# Antibody contacts on the C-terminal domain of an Emiliania huxleyi Clp ATPase

An aspartate at the start of a helix is the most distinctive residue of this site, offering an antibody both a charged side chain and an accessible backbone. It belongs to a Clp ATPase C-terminal domain-containing protein from Emiliania huxleyi, and the binder is an antibody Fv. All structures and binding outcomes described here come from computation rather than measurement.

Target sequence: MRYELLIRLDELVIFRPLRKAQLRTIALLALRALTGRLKARQISLHLPDDALGVLVDLGWNPEYGARPLKRTIQKELEAPLARALLAGEIRDGDDVEIHVDAASSRLAVRVVGHSGVAA

Starting Fv: VH: EVQLVESGPALVKPTQTLTLTCSFSGFSLSGKYLWMSWIRQPPGKALEWLALIFHRDDETYITYSSSLKTRLTISKDTSKSQVVLTMTNMDPVDTATYYCARVRYSVLTGIISFGLWGRGTLVTVSS VL: QPVLTQPPSASGTPGQRVTISCSGSSSNIGSDGVSWYQQVPGTAPKLLIYGKRIRASGVPDRFSGSKSATSASLAISGLQSEDEADYYCAAPVSSGTFEMVFGGGTKLTVL

Numbering is sequential along each chain, and binder residues are marked heavy or light. In the starting model the aspartate, target Asp49, forms a salt bridge with heavy Arg56 and hydrogen bonds with heavy Trp35 and the backbone of heavy Tyr105. Beside it, heavy Val107 rests against target Leu28, Leu47 and Leu52. Each variant is built on the current lead, initially the starting Fv, and compared with it.

## Heavy CDR1 and its surroundings

Heavy S30A is likely on par with the current lead. Neither serine nor alanine holds a steady target contact, and although the pose shifts, the hydroxyl appears dispensable. The mutation is not kept.

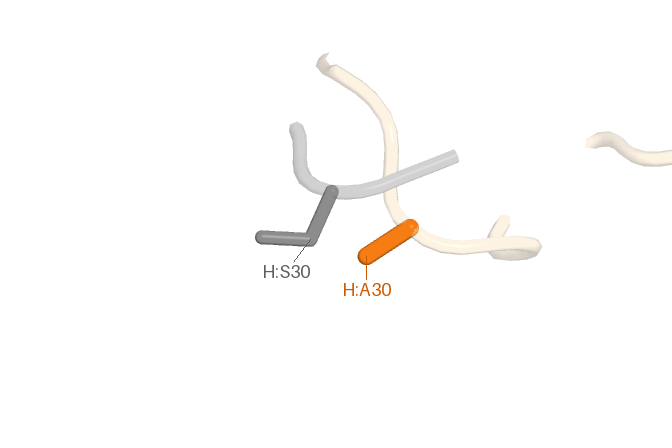
Heavy S30A, with no target residue near enough to draw; close-ups show old side chains in gray, new ones in orange and target residues in blue. The close-ups each come from a single predicted structure, whose polar contacts are dashed; the description keeps to bonds found in a majority of the models.

Heavy G31A is predicted to bind better than the current lead. The position makes no steady contact before or after, but the pose shifts. Heavy Ser28 gains a hydrogen bond to target Ser105, heavy Leu29 packs against that serine, and heavy Ser30 reaches target Val100, while light Tyr50 loses its hydrogen bond to target Glu97. Alanine restricts the backbone more than glycine and may settle the loop against the target. This variant becomes the lead.

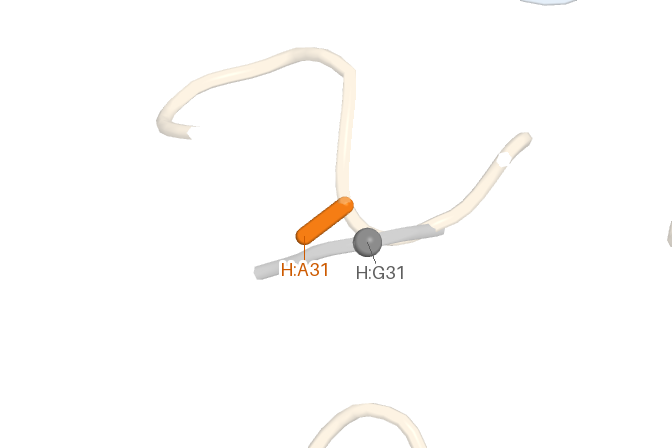
Heavy G31A, with no target residue near enough to draw.

Heavy S30A, now on the Ala31 background, gives no predicted change in affinity. Serine here lies against target Asp50 and Val100, and alanine does the same, suggesting that a small side chain suffices. The lead is unchanged.

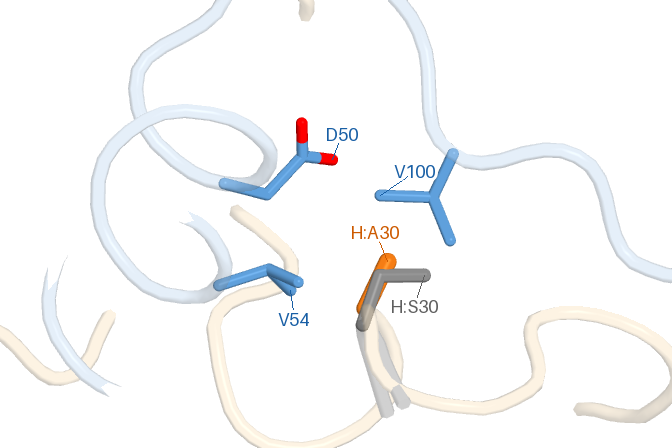
Heavy S30A with target Asp50, Val54 and Val100.

The variant combining heavy L29V, S30A and F54Y likely binds about as well as the current lead. Valine preserves leucine's packing on target Val54 and Ser105, and alanine keeps target Val100 but loses Asp50. The tyrosine grazes target Asp49, where phenylalanine had no steady contact. These conservative mutations are tolerated together but are not carried forward.

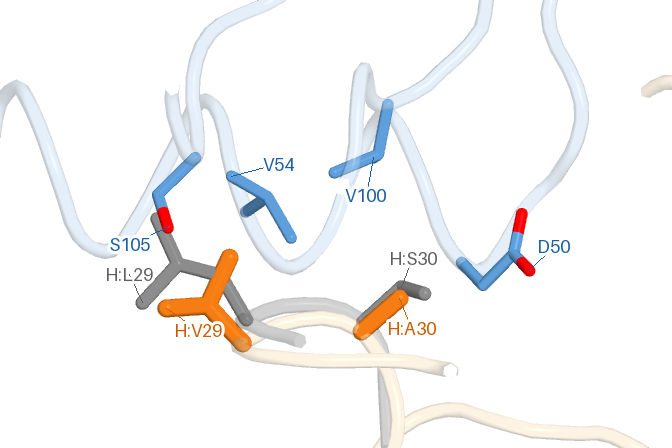
Heavy L29V and S30A with target Asp50, Val54, Val100 and Ser105.

## The heavy loops and the light-chain edge

Heavy Y61G and R102I with light R53L are predicted to be far worse than the current lead. Isoleucine cannot form the salt bridge that heavy Arg102 makes with target Asp50, and leucine loses the contact of light Arg53 with target Ser115. Heavy Tyr61 has no steady contact in this lead, though glycine could loosen the local structure. Removing positive charge from an acidic surface is a plausible cause, but no mutation is isolated.

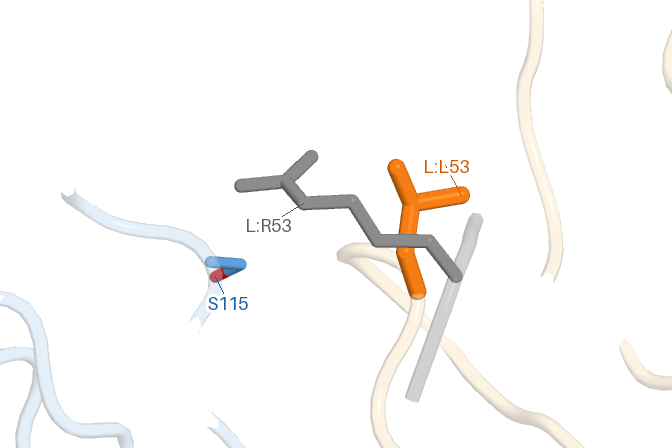
Light R53L with target Ser115.

Heavy L29V alone leaves predicted affinity unchanged. The shorter, branched side chain still packs on target Val54 and Ser105, so leucine's extra reach seems unnecessary. The lead stays as it is.

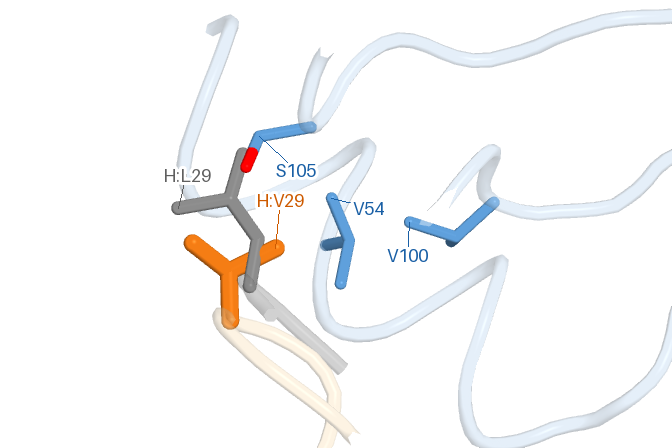
Heavy L29V with target Val54, Val100 and Ser105.

Heavy Y61G with light Y50A and R53E is likely a far poorer binder than the current lead. Alanine gives up the tyrosine's glancing contact with target Glu97 and Val112, and glutamate only brushes target Ser115. The pose shifts, drawing heavy Leu29 off target Ser105 and heavy Ser30 off target Val100, and bringing heavy Asp57 near the like-charged target Asp57. Both variants carrying Y61G also replace light Arg53, so either change could underlie their predicted losses.

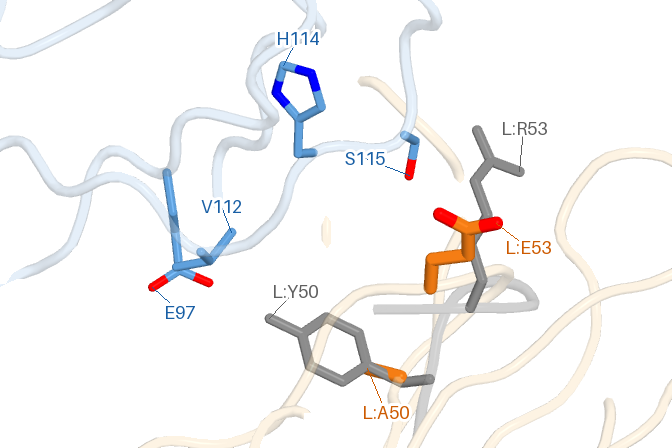
Light R53E and Y50A with target Glu97, Val112, His114 and Ser115.

## Heavy CDR3 and the neighbouring loops

Heavy L29V and I112L with light V93A are computed to be equivalent to the current lead. Valine again covers target Val54 and Ser105, and the other two positions make no steady target contact in either form. These modest hydrophobic exchanges appear neutral and are not kept.

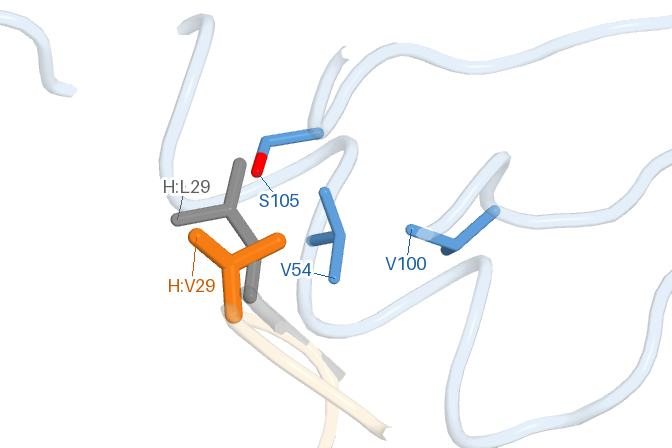
Heavy L29V with target Val54, Val100 and Ser105.

The variant carrying heavy L29V and S106N with light I29L shows a predicted gain in affinity. Heavy Ser106 hydrogen bonds to the backbone of target Leu47. Asparagine keeps that bond, and its longer amide side chain also packs against and hydrogen bonds to target His46. Heavy L29V retains its packing and was neutral alone, while light position 29 has no steady contact. S106N is therefore the likeliest source of the gain, although it is not tested alone. All three mutations enter the lead.

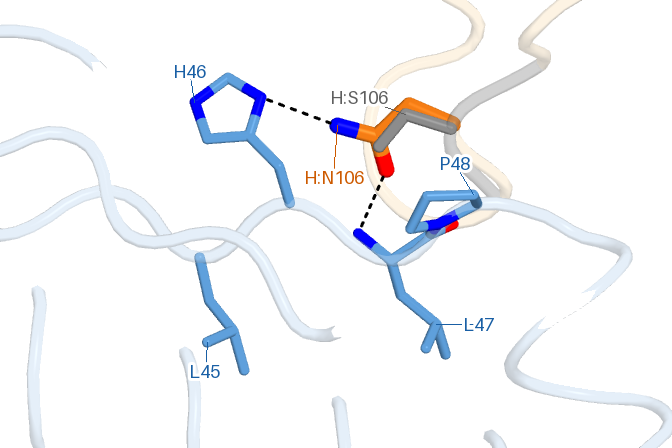
Heavy S106N with target Leu45, His46, Leu47 and Pro48.

Heavy S30A, H55D and G110Q together likely make a poorer binder than the new lead. Alanine loses the serine's packing on target Val100, and the other two positions have no steady contact before or after. Heavy CDR1 slides, with Ser28 and Val29 leaving target Ser105 for target Val100. Because S30A was neutral on earlier backgrounds, suspicion falls on its companions.

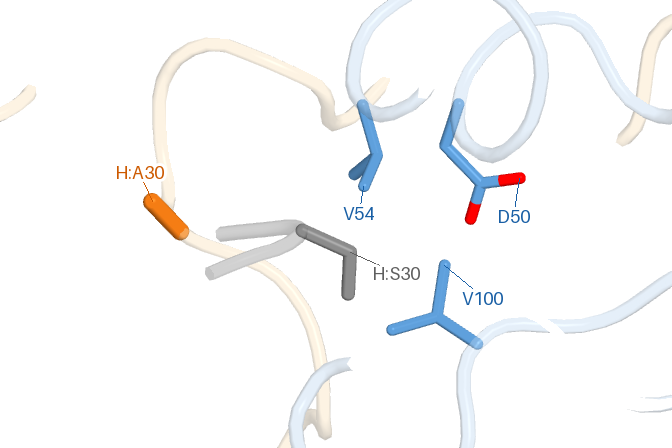
Heavy S30A with target Asp50, Val54 and Val100.

Heavy S28N and L108V with light R53G are predicted to be worse than the current lead. Asparagine trades the hydrogen bond to target Ser105 for one to the backbone of target Ala102. Valine only skims target Leu45 and Leu47, which leucine packs against. Glycine forfeits the arginine's packing and backbone hydrogen bond at target Ser115. Reduced hydrophobic burial and a looser light-chain edge may both contribute.

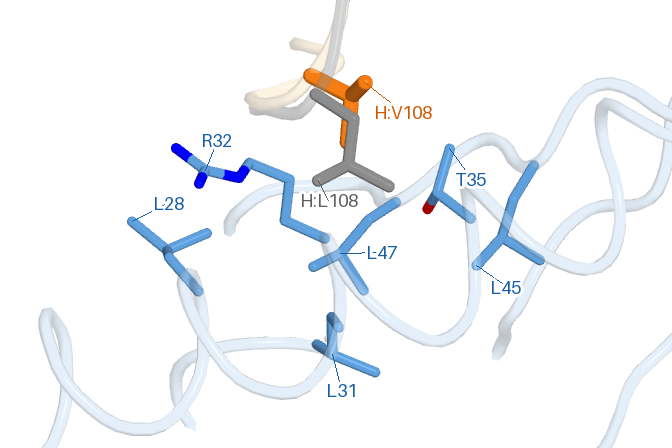
Heavy L108V with target Leu28, Leu31, Arg32, Thr35, Leu45 and Leu47.

## Heavy CDR2 and the flanking contacts

Heavy H55D alone brings a predicted loss in affinity. Neither residue contacts the target steadily, yet heavy Ser28 and Val29 again leave target Ser105, and light Arg53 loses its hydrogen bond to target Ser115. The effect seems indirect, perhaps through loop shape or added negative charge facing an acidic site. This mutation could account for the decline of the earlier variant containing it.

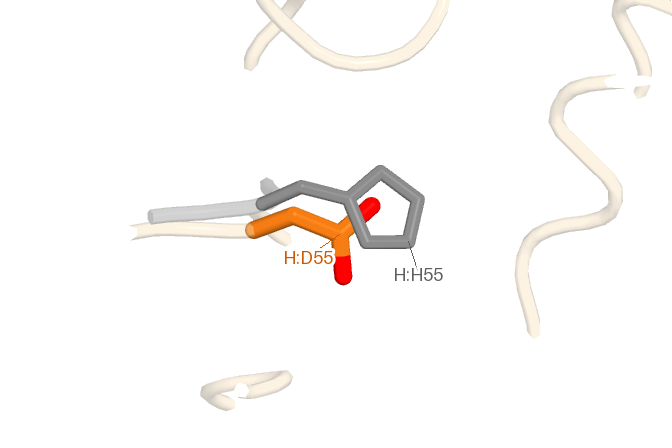
Heavy H55D, with no target residue near enough to draw.

Heavy F54D is likely a poorer binder than the current lead. Neither side chain makes a steady contact, but heavy Val29 and Tyr33 lose their packing on target Val54, and heavy Arg56 its packing on target Arg24, with some new contacts forming elsewhere. Since tyrosine was tolerated here in combination, an aromatic ring may support the surrounding loops. A carboxylate near target Asp49 may also be repelled.

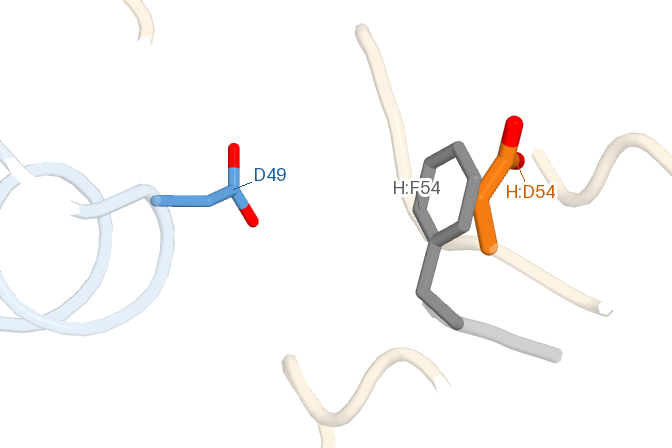
Heavy F54D with target Asp49.

Heavy D57F, R104K and L108S together are predicted to be far worse than the current lead. The complex cannot be modelled reliably, so only the former contacts can be described. Heavy Asp57 rests on target Ala21, heavy Arg104 forms a salt bridge with target Glu97, and heavy Leu108 covers target Leu45 and Leu47. A small polar serine is a poor match for those leucines, but its share of the effect is unknown.

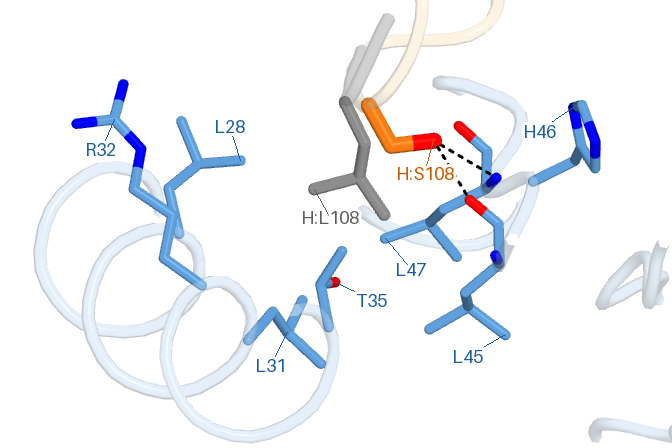
Heavy L108S with target Leu28, Leu31, Arg32, Thr35, Leu45, His46 and Leu47.

Light S31G gives a predicted loss in affinity. Neither residue has a steady target contact, and the contacts do not explain the result. Greater flexibility in light CDR1 is one possibility.

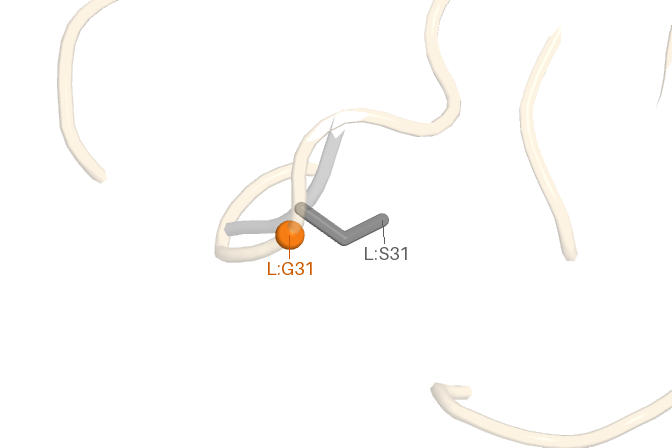
Light S31G, with no target residue near enough to draw.

Heavy S28R and L108A with light R55I likely make a far poorer binder than the current lead, and no dependable pose emerges. The mutations replace the serine bonded to target Ser105, the leucine covering target Leu45 and Leu47, and an arginine that grazes target Val112. Every variant that shortens heavy Leu108 is predicted to bind less well, which suggests that its bulk matters, although each carries other mutations.

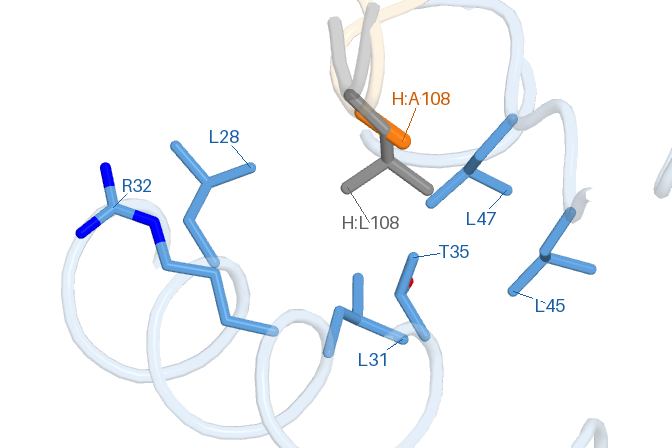
Heavy L108A with target Leu28, Leu31, Arg32, Thr35, Leu45 and Leu47.

## The assembled interface

The best design carries heavy L29V, G31A and S106N with light I29L. It is predicted to bind far better than the starting Fv, and its modelled interface is moderately confident.

Final Fv: VH: EVQLVESGPALVKPTQTLTLTCSFSGFSVSAKYLWMSWIRQPPGKALEWLALIFHRDDETYITYSSSLKTRLTISKDTSKSQVVLTMTNMDPVDTATYYCARVRYNVLTGIISFGLWGRGTLVTVSS VL: QPVLTQPPSASGTPGQRVTISCSGSSSNLGSDGVSWYQQVPGTAPKLLIYGKRIRASGVPDRFSGSKSATSASLAISGLQSEDEADYYCAAPVSSGTFEMVFGGGTKLTVL

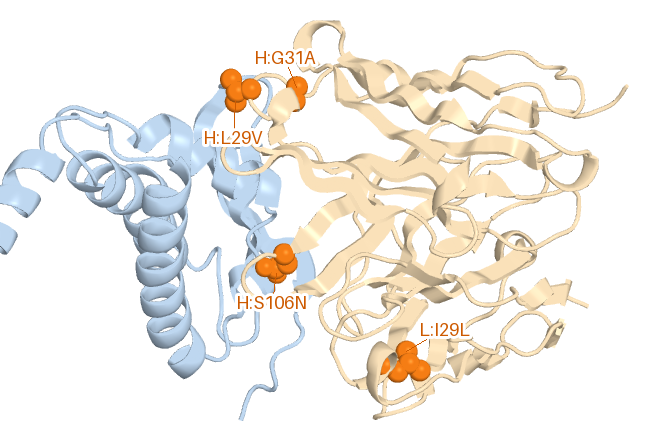
The final complex, with the target in pale blue, the binder in pale orange and side chains that differ from the start as orange spheres.

## What the target wants from a binder

The predictions favor a heavy CDR3 that runs along target residues 46 to 49. Heavy Tyr105 and Val107 pair with the target backbone, Val107 and a full-sized Leu108 cover the leucine patch, and an amide at heavy 106 reaches target His46 while still bonding to the backbone of target Leu47.

Around this core, the models match the target's acidic residues with arginines and hydrogen-bonding aromatics. Heavy Arg56 and Trp35 meet target Asp49, heavy Arg102 meets target Asp50, heavy Arg104 meets target Glu97, and heavy Lys32 and Tyr33 meet target Asp57. These pairings are not tested individually. At the edges, the predictions favor alanine over glycine at heavy 31, accept leucine or valine at heavy 29 and serine or alanine at heavy 30, and lean toward keeping heavy Ser28 and light Arg53.

They disfavor aspartate at heavy 54 or 55, glycine at light 31, and combinations that shorten heavy Leu108 or remove heavy Tyr61 and the interface arginines. Positions with no steady contact also deserve care, since several of them change predicted binding on their own.